# Mutating a nanobody against a DUF2577 domain-containing protein

The target is a DUF2577 domain-containing protein, with this sequence: MNKGTELFFEIFKKEQDRNTKDEPFVIGRVTSINPLIIQIEELSLYSKNLRINPYLLEWTEAVNISTSTSEGHSHSINTITHPSKLNIGSYVACYGIEYDSKYNEYKRYCVLEVIS

The starting nanobody, numbered sequentially rather than by an antibody scheme, is: QVQLVESGGGLVQAGGSLRLSCAASGRGSSFHRMGWYRQAPGKQRELVAAISFSGRANYGDFVKGRFTISRGNAKNTVYLQMNSLSVEDTAVYYCAAVITRPDPGLTGFVELDEYWGQGTQVTVSS

Backbone model:
């Protein structure tokens, strides 16, 4: 086995170890809604540890319904309310941010999307 | 900061009615959700009723249509009308509010700020 092949395996192993240790993408489970608590393995994340994609919460969309006729009518704006996607037992995709090298863990997590 | 003040608690006979009020004061954007939770001695805090910004209400299973939550958004106030009360409804009732706040350092994401009142005692006598 030549030395170039051995060096490649050392580099590959180092990359694999780094990815495993620093993996920011994790799946969490919603265990409470108010207050919001998301559990990742044994770690419970509270509101101060979370940054939420607001489209996972309730939001309201303005929808113009055109009612144009030849005379004397008005435009009306209707709204569509999108309910929260977060329920107890939901699985969510999370991305770790603000890595704390003292404890080898992320201080905060972005909640990106509901998986199931 | 936001402060929540509950009122309307007290002693009531079984079968009676009671109306709780919670007023929010202080700085903040529109409340995302406000609600009522209760905790009896030795039990975990449980959802009674919550109401969203759009007026969508959710209730704990034990409510069974006896309670109604409503919200006056202009005054940042929520009400809980409790009818057909029984001794099992005896607990401290807490108001809670959730405000979403844009994260200044992470565009497109929000932080949830959660606020709780001091609680108001509801006691139902037989």
């Amino acid at each position: 086995m030549n030395k170039g092949t051995e060096l490649f395996f050392e580099i590959f192993k180092k990359e694999q170890d780094r990815n495993t240790k620093d993996e920011p993408f994790v799946i969490g489970r919603v265990t409470s809604i108010n207050p919001l608590i998301i559990q990742i393995e044994e770690l419970s994340l509270y509101s101060k540890n979370l940054r939420i994609n607001p489209y996972l919460l309730e939001w309201t969309e303005a929808v113009n319904i055109s009612t144009s006729t030849s005379e004397g009518h008005s435009h009306s704006i209707n709204t569509i309310t999108h309910p929260s996607k977060l329920n107890i037992g939901s699985y969510v995709a999370c991305y770790g941010i603000e890595y704390d090298s003292k404890y080898n863990e992320y201080k905060r997590y972005c909640v990106l999307e509901v998986i199931s | 900061q936001v402060q929540l003040v509950e009122s309307g608690g007290g002693l009531v006979q079984a079968g009676g009615s009671l109306r709780l009020s919670c007023a929010a004061s202080g700085r903040g954007s529109s409340f995302h959700r406000m609600g009522w939770y209760r905790q009896a001695p030795g039990k975990q805090r449980e959802l009674v009723a919550a109401i969203s910004f759009s007026g969508r209400a959710n209730y704990g299973d034990f409510v069974k249509g006896r309670f109604t939550i409503s919200r006056g958004n202009a005054k940042n106030t929520v009400y809980l009308q409790m009818n057909s009360l029984s001794v099992e409804d005896t607990a401290v009732y807490y108001c809670a509010a959730v405000i979403t706040r844009p994260d200044p350092g992470l565009t497109g994401f929000v932080e949830l700020d959660e606020y709780w009142g001091q609680g108001t005692q509801v006691t139902v006598s037989s």

All structures and binding effects described here are predicted by computation, and none has been measured.

## CDR3 and CDR1

What happens when the binder's aspartate 103, in CDR3, is mutated to serine?

The mutation is predicted to be neutral. Asp103 lies against the target's Arg51 and forms a salt bridge with it, whereas serine offers that arginine a hydrogen bond. A negative charge therefore seems dispensable here. The parent sequence, meaning the best design so far and the basis of each step, remains the starting nanobody.

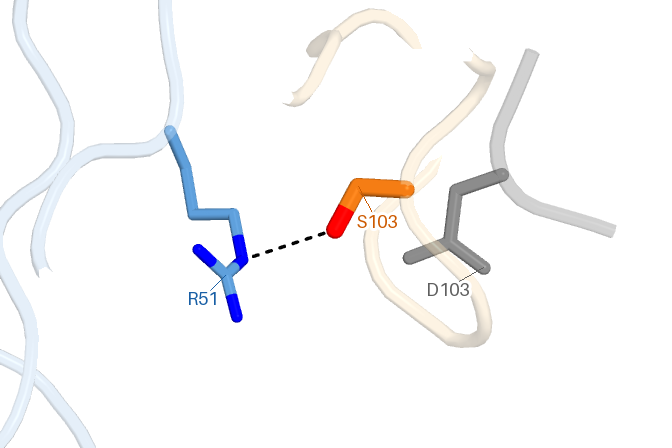
Aspartate 103 to serine beside the target's Arg51, with the old side chain gray, the new one orange and target residues blue. Throughout, dashed lines are the polar contacts of just the one model drawn; only those that persist from model to model count as bonds in the text.

How does the binder respond to changing histidine 32 to lysine in CDR1?

It becomes a far poorer predicted binder. His32 rests against the target's Glu58, so lysine might look like a natural charge partner, but the variant cannot be placed on the target with confidence. A compact ring may fit better than a long, flexible chain, although there are no reliable new contacts to support that inference. His32 stays.

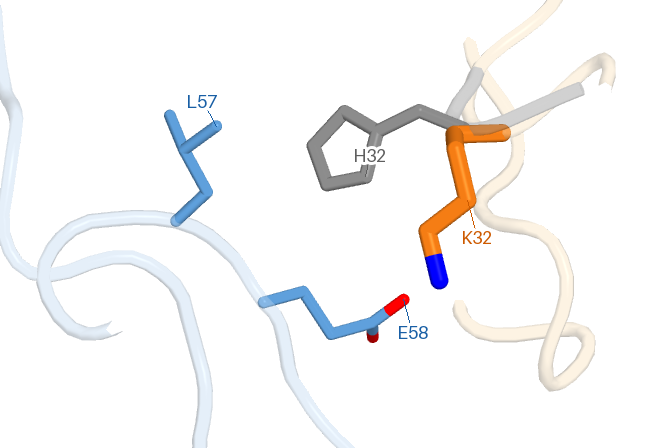
Histidine 32 to lysine, overlaid on the parent's pose near the target's Leu57 and Glu58.

What about a larger residue in CDR3, with aspartate 103 changed to tyrosine?

The modelled interface is about as good as before. Tyrosine gives up the salt bridge but stays against the target's Arg51, reaches its Ile97 and hydrogen-bonds to its Glu98. Meanwhile, the binder's Leu106 loses contact with Arg51. These gains and losses may cancel, and the parent sequence keeps Asp103.

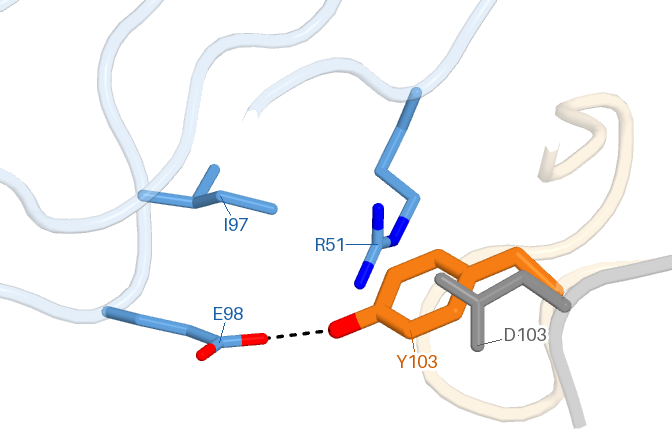
Aspartate 103 to tyrosine, with the target's Arg51, Ile97 and Glu98.

Does mutating valine 98 to threonine, near the start of CDR3, make a difference?

This step is predicted to be neutral. Neither residue is in sustained contact with the target, and threonine has much the same branched shape as valine, which may be why it is tolerated. Elsewhere, the backbone of the binder's Ser54 gains a hydrogen bond to the target's Glu58, without evident benefit. Val98 is retained.

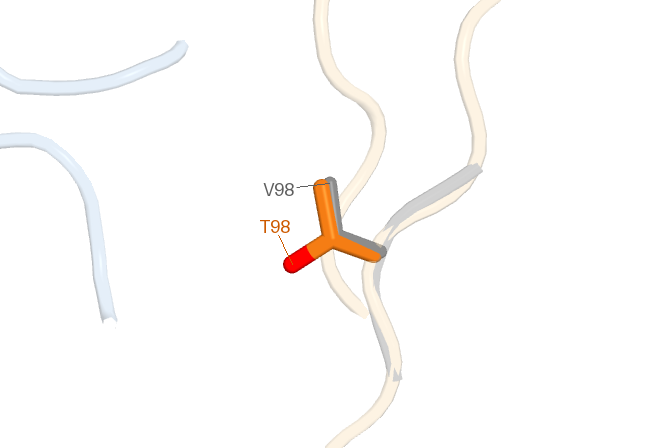
Valine 98 to threonine, with no target residue near enough to be drawn.

## CDR2 beside the target's Glu58

What follows from changing the binder's phenylalanine 53 to proline?

The variant is neither a better nor a poorer predicted binder. Phenylalanine only grazes the target's Glu58, and proline does the same, while the backbone hydrogen bond from the binder's Ser54 to Glu58 appears again. The aromatic ring seems to contribute little to the interface. The mutation is not carried forward.

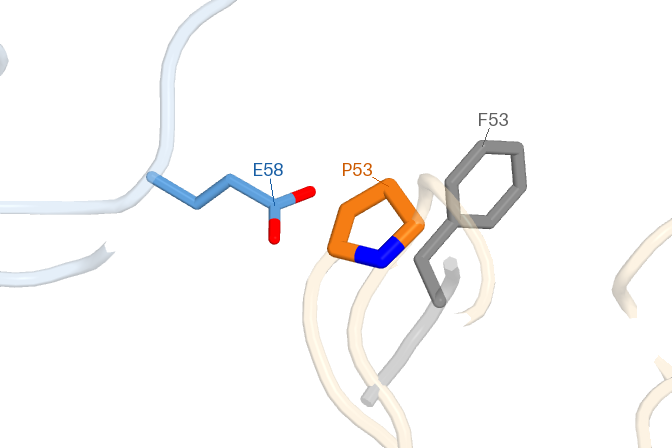
Phenylalanine 53 to proline, next to the target's Glu58.

Further along CDR2, what is the effect of arginine 56 to leucine?

The modelled interface holds level. Arg56 brushes the target's Glu58 and Pro83, and leucine keeps only the faint contact with Glu58. The binder's Ser54 once more gains its backbone hydrogen bond. Since the arginine forms no salt bridge with Glu58, there is probably little to lose by removing its charge. The parent sequence is unchanged.

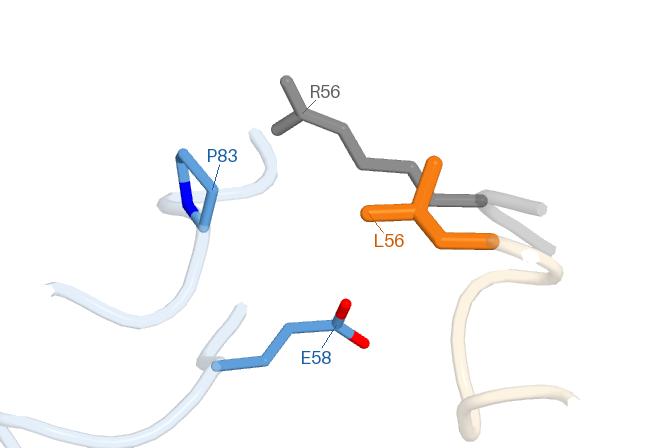
Arginine 56 to leucine, with the target's Glu58 and Pro83.

## CDR3 along the target's Ser47 and Arg51

How does the binder fare with glutamate 114 mutated to isoleucine?

The mutation is predicted to be strongly deleterious. Glu114 hydrogen-bonds to the target's Ser47, which the hydrocarbon side chain of isoleucine cannot do. Losing that bond is a plausible cause, but the variant has no dependable modelled position on the target, so its contacts are unknown. Glu114 remains.

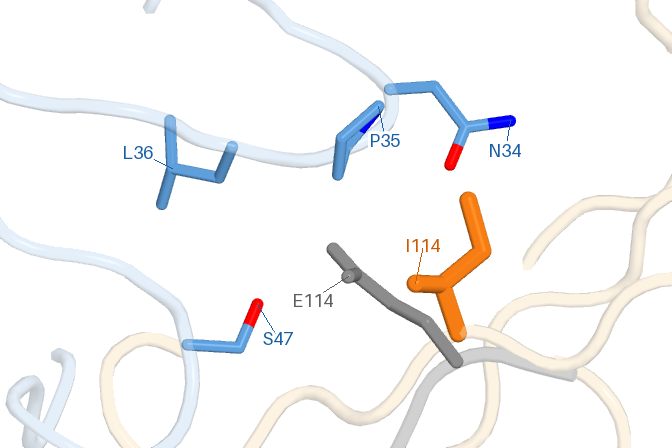
Glutamate 114 to isoleucine, overlaid on the parent's pose near the target's Asn34, Pro35, Leu36 and Ser47.

And if the mutation in this loop is glutamate 111 to tyrosine?

The result is a better predicted binder. Glu111 lies along the target's Arg51 and makes a salt bridge with it, while tyrosine keeps the close contact without the charge pairing. An aromatic ring offers a broad face to an arginine and costs less to remove from water than a carboxylate, either of which may help here. Tyr111 enters the parent sequence.

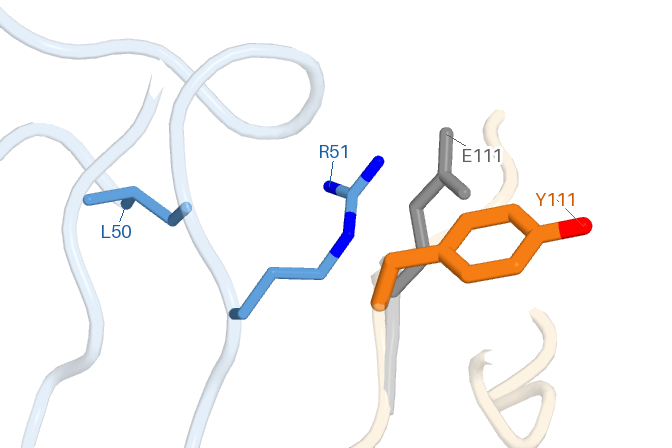
Glutamate 111 to tyrosine, beside the target's Leu50 and Arg51.

## The face toward the target's Asn34 and the base of CDR3

What does changing arginine 33 to glutamate do in CDR1?

The modelled interface improves. Arg33 both presses against the target's Asn34 and hydrogen-bonds to it, whereas glutamate keeps just a hydrogen bond. An asparagine amide can donate as well as accept, so it can partner either residue. The shorter side chain or the reversed charge may suit the site, though the contacts alone do not explain the gain. The parent sequence now carries Glu33 along with Tyr111.

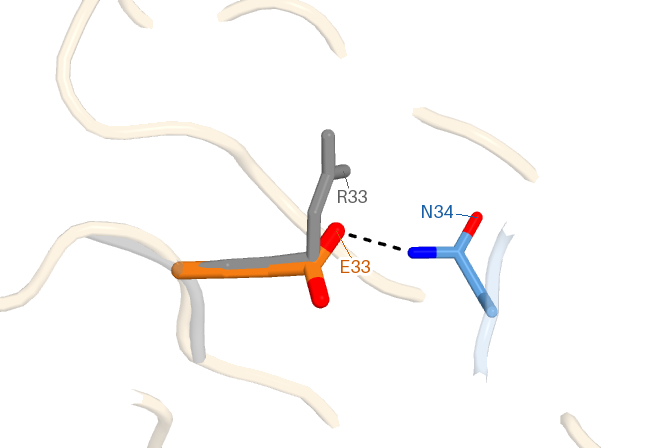
Arginine 33 to glutamate, facing the target's Asn34.

What comes of mutating the binder's valine 98 to glutamate?

This variant is a poorer predicted binder. Neither side chain has a lasting contact with the target, so the contacts give no explanation. Because threonine is tolerated here in the earlier parent sequence, the length or charge of glutamate may be unsettling the base of CDR3. Val98 stays.

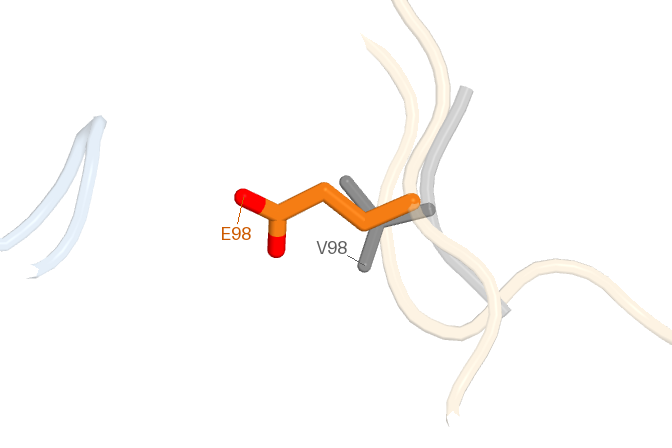
Valine 98 to glutamate, with no target residue within drawing range.

How does serine 52 to aspartate, in CDR2, affect the complex?

The modelled interface deteriorates sharply. Ser52 hydrogen-bonds to the target's Glu58, but aspartate sits against the target's Asn34 instead. Neighbouring contacts shift too: the binder's His32 leaves Glu58, its Tyr37 no longer rests on Asn34, and its Glu33 trades the hydrogen bond to Asn34 for simple contact. The binder's Ala50 and Arg56 newly meet the target's Asn34 and Ile33, respectively. A likely cause is that a hydroxyl donor has given way to a carboxylate that repels Glu58. Ser52 is kept.

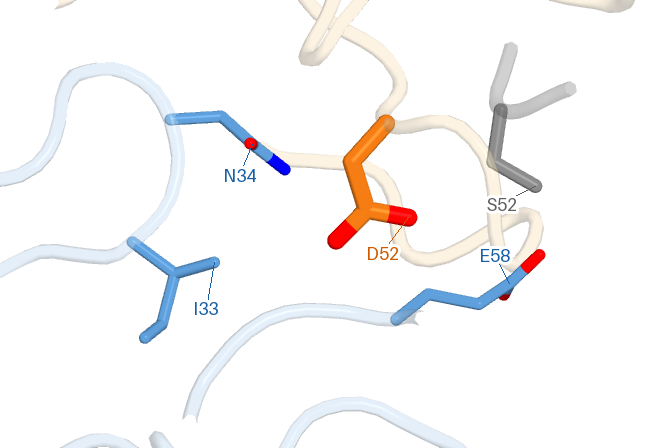
Serine 52 to aspartate, with the target's Ile33, Asn34 and Glu58.

## The hydrophobic contacts and their polar surroundings

What happens when leucine 112 in CDR3 is changed to phenylalanine?

The step is predicted to be neutral. Leu112 nestles against the target's Leu36 and Ile52, and phenylalanine keeps these partners while extending to Ser47 and Leu57. Elsewhere, the binder's His32 shifts from the target's Glu58 to Leu57, and the binder's Ser54 loses touch with the target's Thr81. This hydrophobic site appears to accept a larger residue without rewarding it, and Leu112 remains.

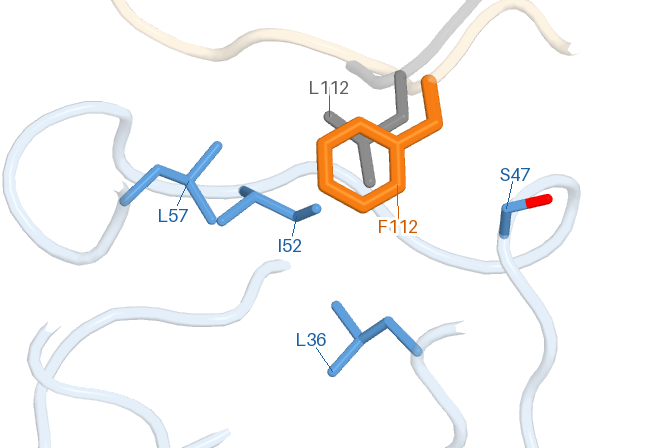
Leucine 112 to phenylalanine, among the target's Leu36, Ser47, Ile52 and Leu57.

Back in CDR2, what is the result of serine 52 to phenylalanine?

It is predicted to be deleterious. The ring lies against the target's Glu58 but cannot replace the serine's hydrogen bond, and added contact between the binder's Glu114 and the target's Ser47 does not compensate. Both replacements of Ser52 lose the bond to Glu58, which suggests that it matters. Phenylalanine may cost less than aspartate because it brings no repelling charge. The parent sequence keeps serine.

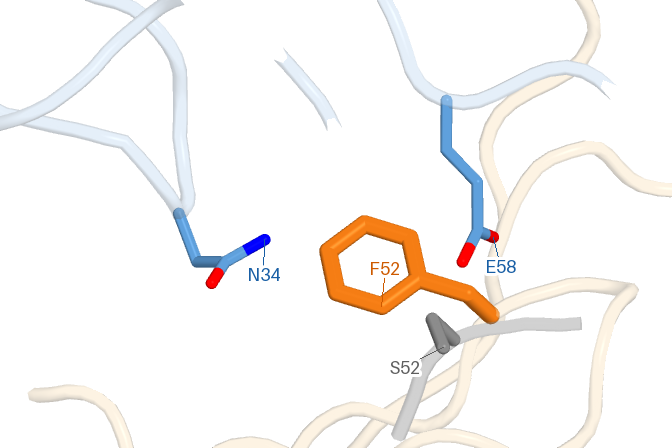
Serine 52 to phenylalanine, near the target's Asn34 and Glu58.

Does it matter if leucine 106 in CDR3 is mutated to isoleucine?

The two are comparable predicted binders. Leu106 touches the target's Arg51 and Cys110, and isoleucine preserves those contacts while adding the target's Ile11 and Ile97. Either aliphatic isomer seems to fill the space adequately, and touching more residues brings no clear advantage. Leu106 is retained.

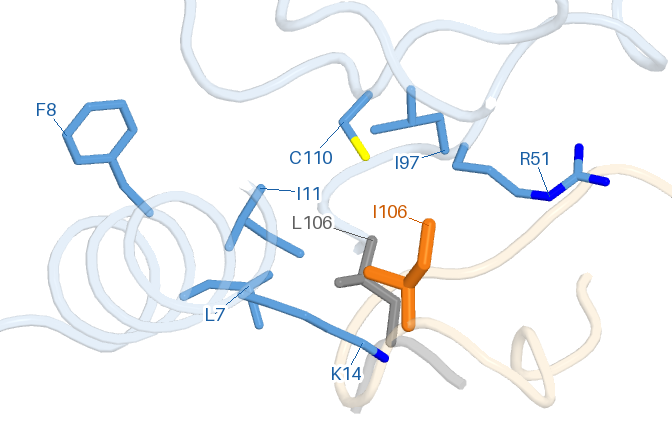
Leucine 106 to isoleucine, amid target residues including Ile11, Arg51, Ile97 and Cys110.

What if glutamate 33 in CDR1 is changed to proline?

The nanobody becomes a much poorer predicted binder. Proline touches the target's Asn34, as the binder's Ala50 now does, but the hydrogen bond from position 33 is gone. Arginine and glutamate both provide that bond, so its loss may be responsible. Proline also restricts the backbone and lacks an amide hydrogen, which could distort the end of CDR1. Glu33 stays.

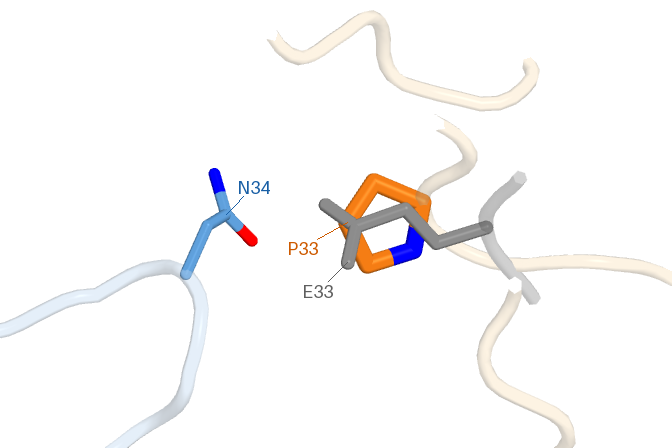
Glutamate 33 to proline, beside the target's Asn34.

How does the design respond to glutamate 114 to aspartate in CDR3?

The modelled interface deteriorates greatly. Aspartate has the same charge but is a methylene shorter, and it only skims the target's Ser47 where glutamate makes a hydrogen bond. The binder's Leu47 and Ser54 also lose contact with the target's Asn34 and Thr81, respectively. In return, the binder's Tyr37 hydrogen-bonds to Asn34 and its Leu106 reaches the target's Ile11. Taken with the isoleucine result, this suggests that position 114 needs reach as well as polarity. Glu114 is kept.

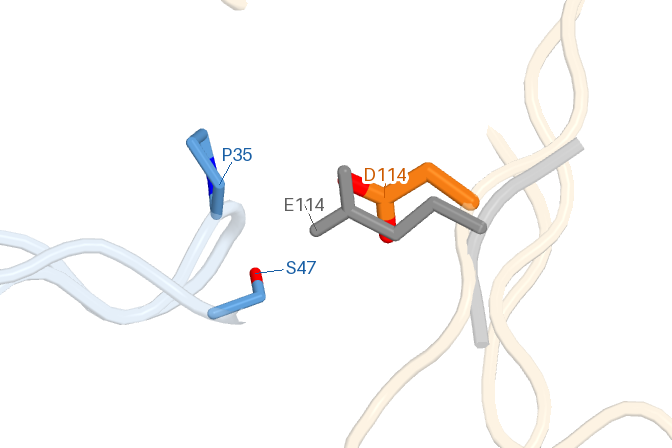
Glutamate 114 to aspartate, with the target's Pro35 and Ser47.

What is the effect of mutating the binder's tyrosine 111 to arginine?

The mutation is predicted to be neutral. Arginine lies against the target's Arg51 as tyrosine does, despite the like charges. The binder's His32 also gains contact with the target's Leu57, and its Glu114 with the target's Ser47. Flat guanidinium groups can stack together, so arginine and tyrosine may both supply a broad surface that glutamate lacks. Tyr111 remains in the parent sequence.

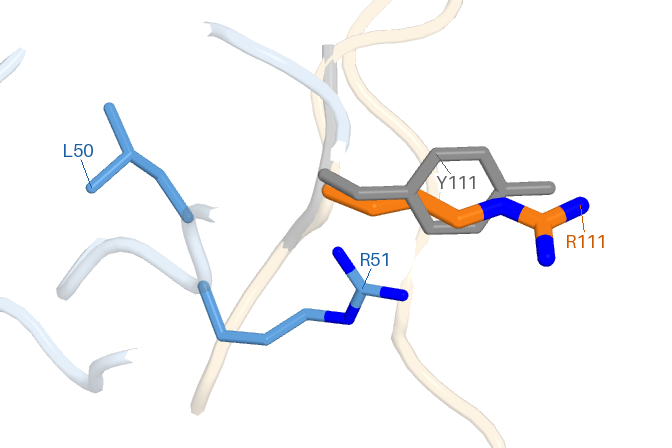
Tyrosine 111 to arginine, alongside the target's Leu50 and Arg51.

## The interface as a whole

The best design combines glutamate 111 to tyrosine with arginine 33 to glutamate. It is a far better predicted binder than the starting nanobody, and its interface is modelled with confidence.

Its sequence is: QVQLVESGGGLVQAGGSLRLSCAASGRGSSFHEMGWYRQAPGKQRELVAAISFSGRANYGDFVKGRFTISRGNAKNTVYLQMNSLSVEDTAVYYCAAVITRPDPGLTGFVYLDEYWGQGTQVTVSS

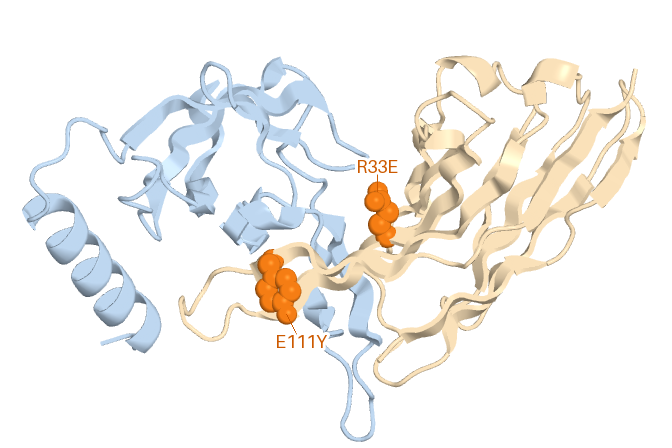
The whole final complex, with the target pale blue, the binder pale orange and the side chains that differ from the start as orange spheres.

What does this target want from a binder?

The predictions favor a largely hydrophobic stretch of CDR3 supported by well-placed hydrogen bonds. The binder's Phe109 covers the target's Arg51, Ile52, Asn53, Cys110 and Leu112, while the binder's Val110 pairs backbone to backbone with Ile52. Neither is mutated, so their importance is inferred from the structure alone. Binder positions 106 and 112 accept the hydrophobic alternatives tried. Opposite the target's Arg51, salt bridges appear unnecessary: position 111 does better with tyrosine, or the comparable arginine, and position 103 tolerates serine or tyrosine.

The polar sites are more selective. The predictions favor the binder's His32 and the small hydroxyl side chain of Ser52 facing the target's Glu58, glutamate at 33 bonding to the target's Asn34, and the full length of glutamate at 114 reaching the target's Ser47. They argue against lysine at 32, proline at 33, an acidic or bulky residue at 52, a shorter or nonpolar residue at 114, and glutamate at 98. Overall, they favor preserving these hydrogen bonds over simply touching more of the target.